User: The target is an RNA polymerase sigma-70 region 4 domain-containing protein: MFEINMTINEQLRNARDLKPFIDSLEVELVQVREQFKSQPALLAPQETEILTAIREITARRQYMADLINQLPDKAQRDLLTAQYIEGIKTKNLADALCLNNRELQNIHRKAIRNLEQLKQLECS

The starting minibinder is: MSEEIKKIMEKSLEIVKEAIKKGEYINTVEADNGIFLGFRPPPFKDENGNTVRMFAIAPRDEDDDLIVYIYLRIIDEKGDAIAVEFIEKIEE

Co-folded model of the target and the binder:
């Protein structure tokens, strides 16, 4: 299955899960540096490859964070940032944001709709 | 999406799925939404001489959706590279 054109919901979930992806790459970077610390010719290409991946995946996360920050509504920005950039679990979101579950669901629905509209404007 | 890139993505997915089945992860990381396993299967060459390097991550907990996140670097014979990022749901 091929998934280049993801929905906003899918993009947000991916941005959340790219954080552990970056962490995994950083762990590997430490491992590679230790393994090849006395062999710089072998280290350099592997180090460059891993750092390039970290840079590109970080840029993907930053793109989503920047898109969220374009939302004019602070509650919507705070909710999406907490949920998808900071990765706070859904069960803890209400307490973290001082909201009840109904407020959270309403803000989330509006935030997703508005984010979709922002992305459509970027295409035009 | 070119047919060449589609073939590369399909082969990459097959290799990553096999690594997951065999449990051949290189590290684990703990995140707020769960524990993830990092995979880096050996690179392969495609029909056109491109070297394809794969980085993947998958959740350890298989009671929910098993969604795999795959990042590819496709490096041609001149050393020029492009990146392809995709997700896939694994069904078994």
């Amino acid at each position: 299955m091929f998934e280049i054109n993801m929905t906003i919901n899918e993009q947000l979930r991916n941005a959340r899960d790219l954080k552990p992806f970056i962490d995994s790459l950083e762990v590997e970077l430490v491992q590679v540096r230790e393994q090849f610390k006395s062999q710089p010719a072998l280290l350099a290409p592997q180090e460059t490859e891993i750092l390039t991946a970290i840079r590109e995946i970080t840029a993907r996360r930053q793109y989503m964070a920047d898109l969220i920050n374009q939302l004019p509504d602070k509650a919507q920005r705070d909710l999406l940032t907490a949920q998808y950039i900071e990765g706070i679990k859904t069960k803890n979101l209400a307490d973290a944001l001082c909201l009840n579950n109904r407020e959270l669901q309403n803000i989330h629905r509006k935030a997703i709709r508005n984010l979709e509209q922002l992305k459509q404007l970027e295409c035009s | 999406m070119s047919e060449e890139i589609k073939k590369i993505m399909e082969k990459s997915l097959e290799i990553v799925k096999e690594a997951i089945k065999k449990g051949e992860y290189i590290n684990t990381v703990e995140a707020d939404n769960g524990i993830f396993l990092g995979f880096r299967p050996p690179p392969f060459k495609d029909e056109n001489g491109n070297t394809v390097r794969m980085f993947a991550i998958a959740p350890r907990d298989e009671d929910d959706d098993l969604i795999v996140y795959i990042y590819l670097r496709i490096i041609d014979e001149k050393g020029d590279a492009i990146a392809v990022e995709f997700i896939e749901k694994i069904e078994e």

Where do they meet?

Reply: The binder's strands lie across the target's helices. Binder Phe55, Ile57, Tyr69 and Tyr71 surround target Phe21, while binder Arg40, Arg53 and Arg73 pair with target Glu28, Glu49 and Glu56, respectively. All structures and binding outcomes here are computed predictions, and none has been measured.

User: Each round builds on the working design, the best so far. What does R53E/F55I do?

Reply: It is predicted to be harmful, and no reliable complex emerges. Binder Arg53's salt bridge to target Glu49 gives way to possible repulsion, and binder Phe55 loses the ring covering target Phe21, Leu25 and Ala53. Either replacement could be responsible.

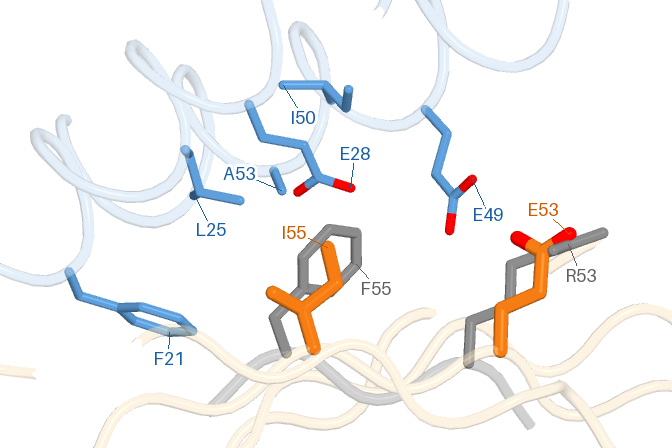
R53E/F55I near target Phe21 and Glu49, with old side chains gray, new ones orange and target residues blue. These views use one predicted model apiece and draw its polar contacts as dashes; the discussion ignores those that don't recur across predictions.

User: What about M1I/Y71G?

Reply: The pair is predicted to be harmless, but gains nothing and is not kept. Binder Ile1 meets target Phe2 as methionine does. Glycine gives up Tyr71's hydrogen bond to target Glu56 and nearly all its packing. New contacts elsewhere, including a backbone hydrogen bond from binder Ile26 to target Gln31, may compensate.

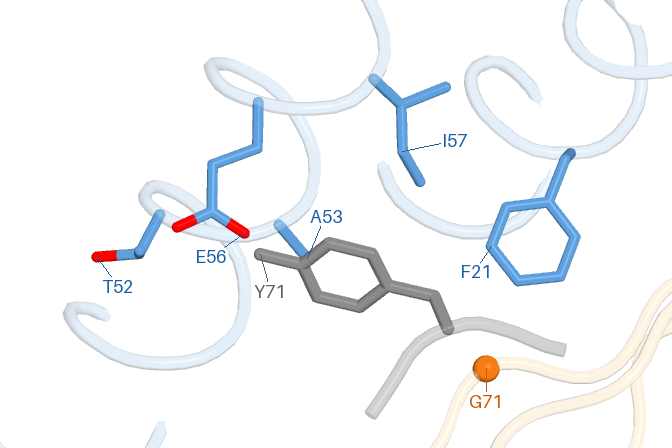
Y71G beside target Phe21, Ala53, Glu56 and Ile57.

User: And F36I/F55M?

Reply: It is expected to make little difference, so the working design stands. Binder Ile36 keeps target Pro20 but loses Asp17, while binder Met55 keeps target Phe21 and Ala53 and trades Leu25 for Glu49. These nonpolar side chains seem adequate substitutes for the rings.

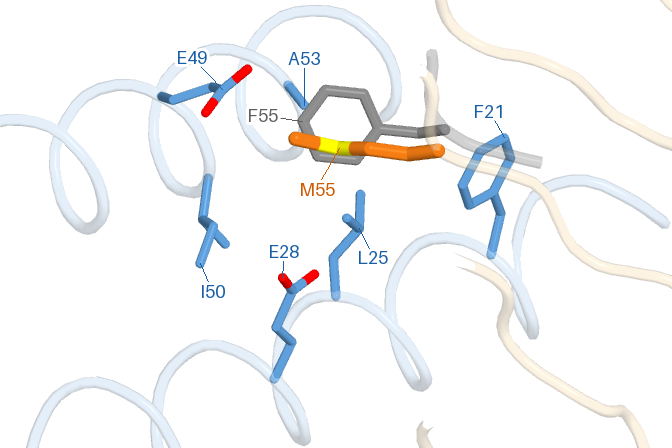
F55M among target Phe21, Leu25, Glu49 and Ala53.

User: How does A31L/R40I fare?

Reply: It is expected to hurt badly, leaving the binder's placement uncertain. Leucine may crowd target Pro20, where binder Ala31 sits, and isoleucine cannot reproduce Arg40's salt bridge to target Glu28. This round cannot separate the two.

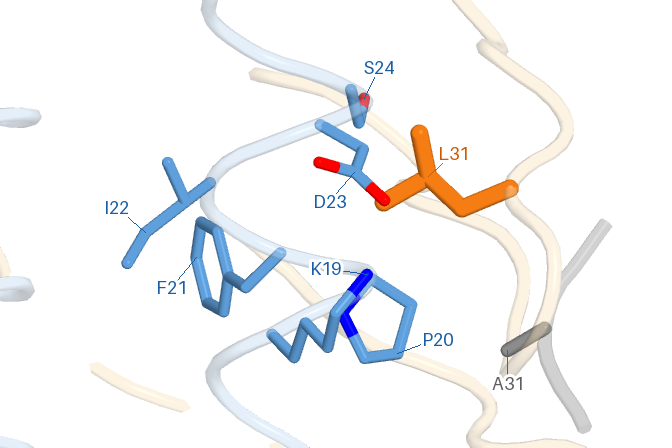
A31L laid onto the earlier design's pose, near target Pro20 and Asp23.

User: What happens with N33D?

Reply: The replacement is predicted to be harmless, and is not adopted. This binder loop residue loses its hydrogen bond to target Asp17 and puts a like charge nearby. Loop flexibility might soften the repulsion.

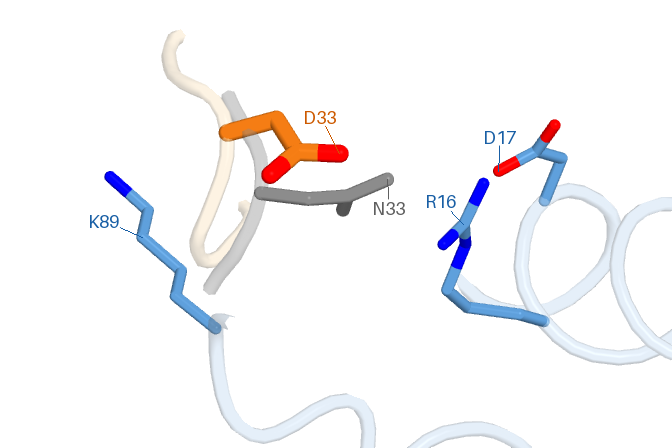
N33D near target Arg16, Asp17 and Lys89.

User: And V29I/R53V?

Reply: Together they are predicted to be very harmful, with no dependable pose. Isoleucine adds bulk where binder Val29 meets target Pro20, Asp23 and Ser24, and valine removes the charge pairing binder Arg53 with target Glu49. Neither is isolated here.

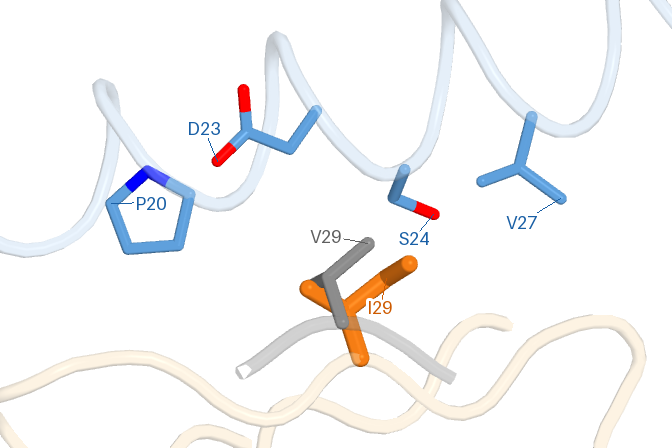
V29I beside target Pro20, Asp23 and Ser24.

User: What does R40N do alone?

Reply: It is expected to hurt greatly, and the complex is no longer placed reliably. Asparagine is shorter and uncharged, suggesting that this working design leans on binder Arg40's salt bridge and packing with target Glu28.

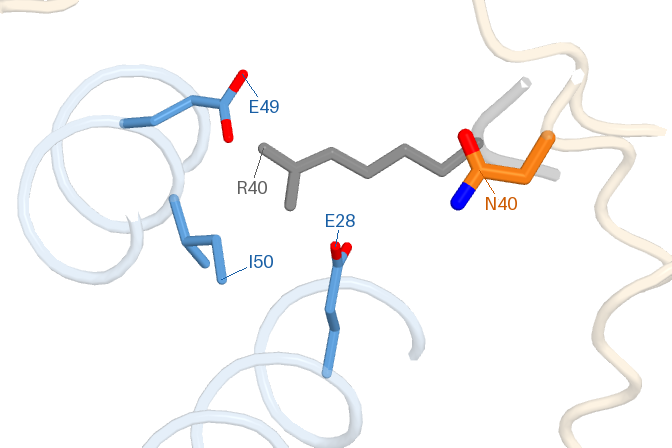
R40N near target Glu28 and Glu49.

User: How about I26W/F55V?

Reply: This is predicted to be strongly harmful, without a trustworthy structure. Tryptophan may be too large where binder Ile26 touches target Glu28, or valine too short to replace Phe55 against target Phe21, Leu25 and Ala53.

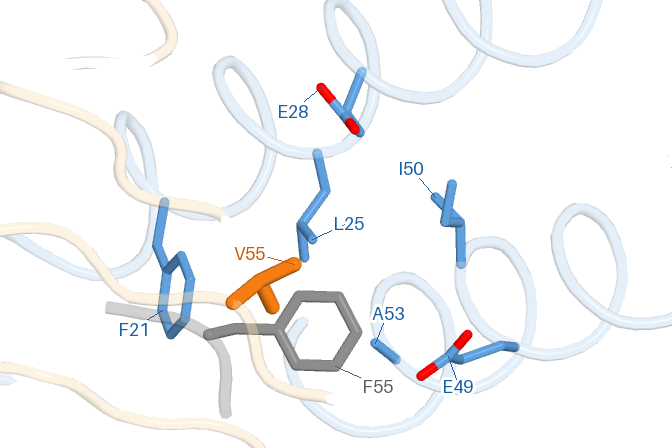
F55V facing target Phe21, Leu25 and Ala53.

User: And I57V?

Reply: It is predicted to be harmless. The shorter binder side chain lets go of target Pro20 but still reaches Phe21, which may suffice. The starting sequence remains the working design.

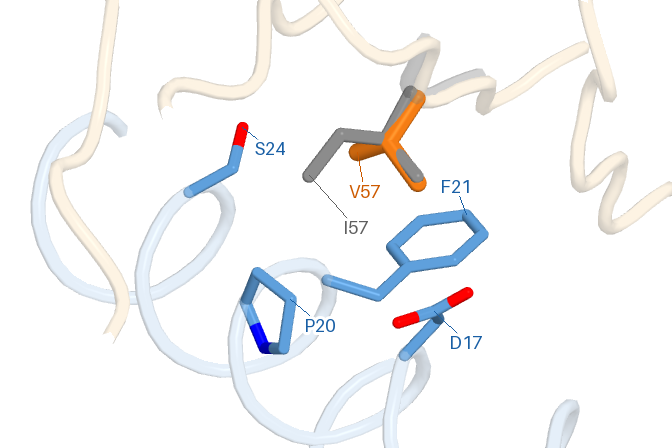
I57V beside target Pro20 and Phe21.

User: What comes of E85L?

Reply: It is expected to help greatly, and joins the working design. Binder Glu85 forms a salt bridge with target Arg60, whereas leucine rests against both Arg60 and target Leu18. Covering that nonpolar surface probably outweighs the lost charge pair. Binder Tyr69 also gains a hydrogen bond to target Asn14, while binder Arg53 loses its bridge to target Glu49.

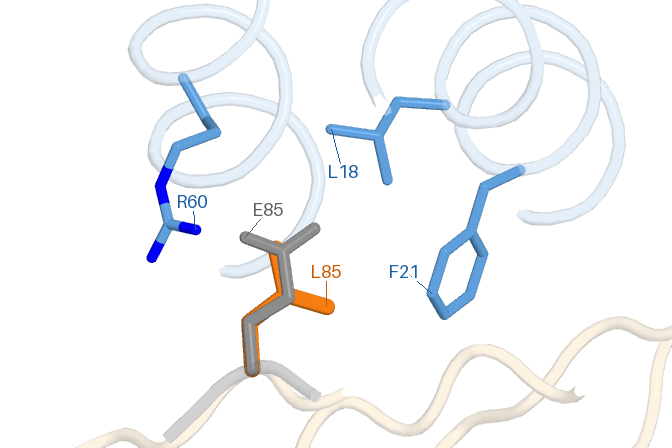
E85L among target Leu18, Phe21 and Arg60.

User: With that in place, what does R40H do?

Reply: It is predicted to be neutral and is not kept. Binder Arg40 now bridges target Glu28 and Glu49. Histidine hydrogen bonds to both, and binder Arg53 regains its bridge, plausibly making up the difference.

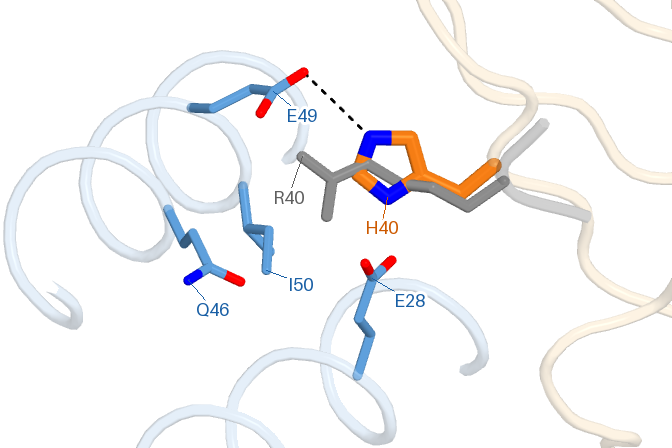
R40H near target Glu28, Gln46 and Glu49.

User: And R40V?

Reply: This too is predicted to be harmless, though arginine stays. Binder Val40 makes no lasting target contact, but binder Arg53 again pairs with target Glu49. Set beside R40N, this suggests that the interface depends less on Arg40 once Leu85 is present, although the replacements themselves also differ.

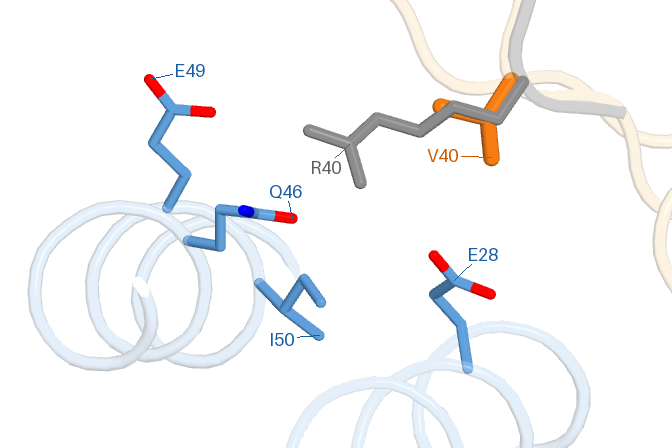
R40V near target Glu28 and Glu49.

User: What about M9Y?

Reply: It is expected to hurt. Met9, on the binder's helix, nestles against target Phe2, which tyrosine only grazes. A flexible side chain may fit there better than a rigid ring.

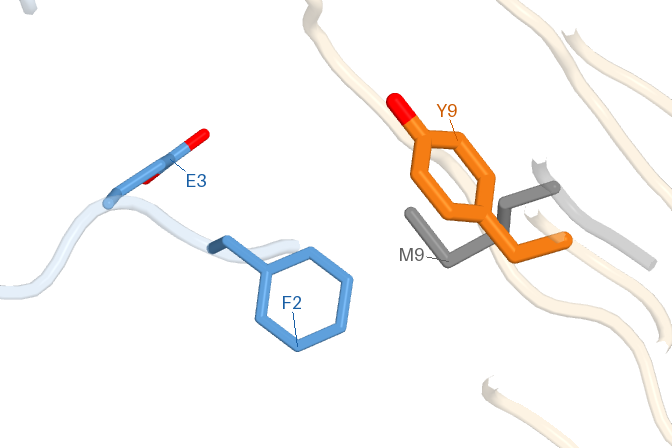
M9Y beside target Phe2 and Glu3.

User: How does R40P/I70T fare?

Reply: The pair is predicted to be very harmful, and yields no credible pose. Proline removes binder Arg40's salt bridges and may distort its loop. Binder Ile70 hardly reaches target Phe21, so threonine might instead disturb the binder's own packing. Either could contribute.

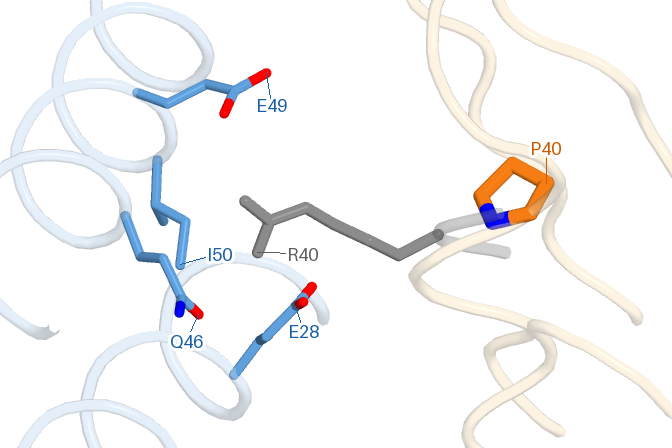
R40P near target Glu28, Gln46 and Glu49.

User: And V29I/I87P?

Reply: It is predicted to be helpful, and both replacements carry forward. Binder Ile29 retains valine's contacts with target Pro20, Asp23 and Ser24. Binder Pro87 keeps target Asn14 and adds Met6. Fuller packing may explain the gain, but neither earns sole credit. Ile29 is evidently acceptable here, despite the V29I/R53V result.

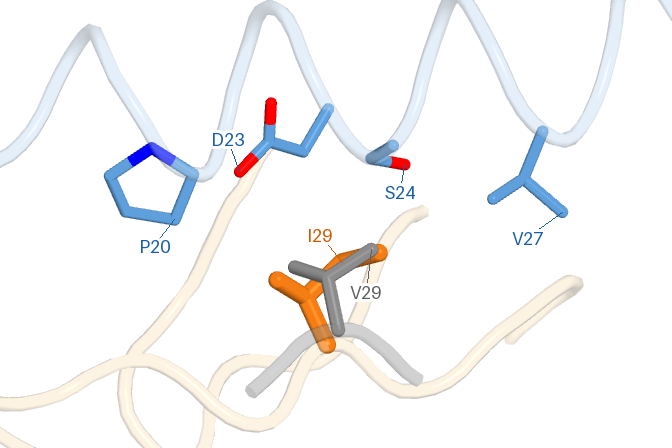
V29I against target Pro20, Asp23, Ser24 and Val27.

User: What does P59H/A83S do?

Reply: It is expected to help, and both enter the working design. Binder Pro59 has no consistent target contact, whereas histidine touches and hydrogen bonds to target Asp17. Binder Ala83 only brushes target Glu56, while serine hydrogen bonds to it. Both offer donors to acidic side chains, a plausible benefit, though their shares are unknown.

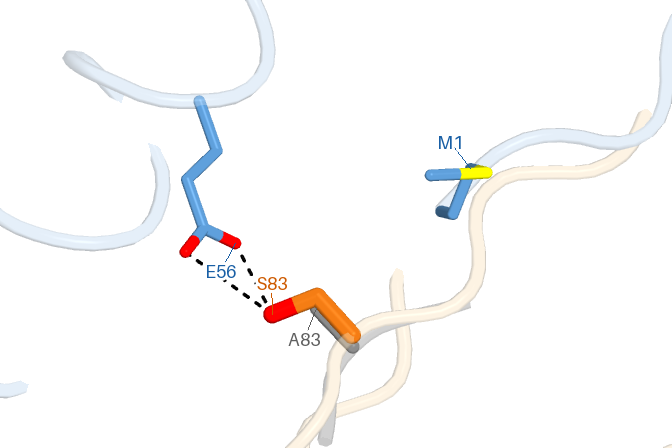
A83S near target Met1 and Glu56.

User: Which design ranks best overall?

Reply: The one carrying V29I/P59H/A83S/E85L/I87P, predicted to be far better than the start: MSEEIKKIMEKSLEIVKEAIKKGEYINTIEADNGIFLGFRPPPFKDENGNTVRMFAIAHRDEDDDLIVYIYLRIIDEKGDAISVLFPEKIEE

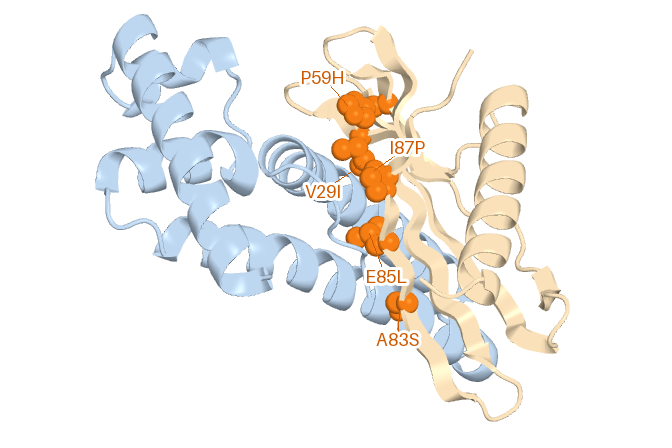
The final complex, with the target pale blue, the binder pale orange and side chains differing from the start as orange spheres.

User: What does this target want from a binder?

Reply: The predictions favor nonpolar cover over target Leu18, Pro20 and Phe21. Binder Leu85 is the clearest gain, alongside packing from positions 29, 36, 55, 57 and 69. Position 55 appears to suit phenylalanine or methionine.

Around that patch, they favor hydrogen bond donors and positive charge facing the target's acids: binder His59 and Tyr69 at target Asp17, binder Ser83 at target Glu56, and binder Arg40 at target Glu28 and Glu49. With Leu85 present, position 40 also accepts histidine or valine.

In the binder, they disfavor Tyr9 and, at least in the starting design, Asn40. Isoleucine or valine at 55, glutamate or valine at 53, extra bulk at 26 or 31, isoleucine or proline at 40, and Thr70 all warrant caution, though each appears only alongside another replacement.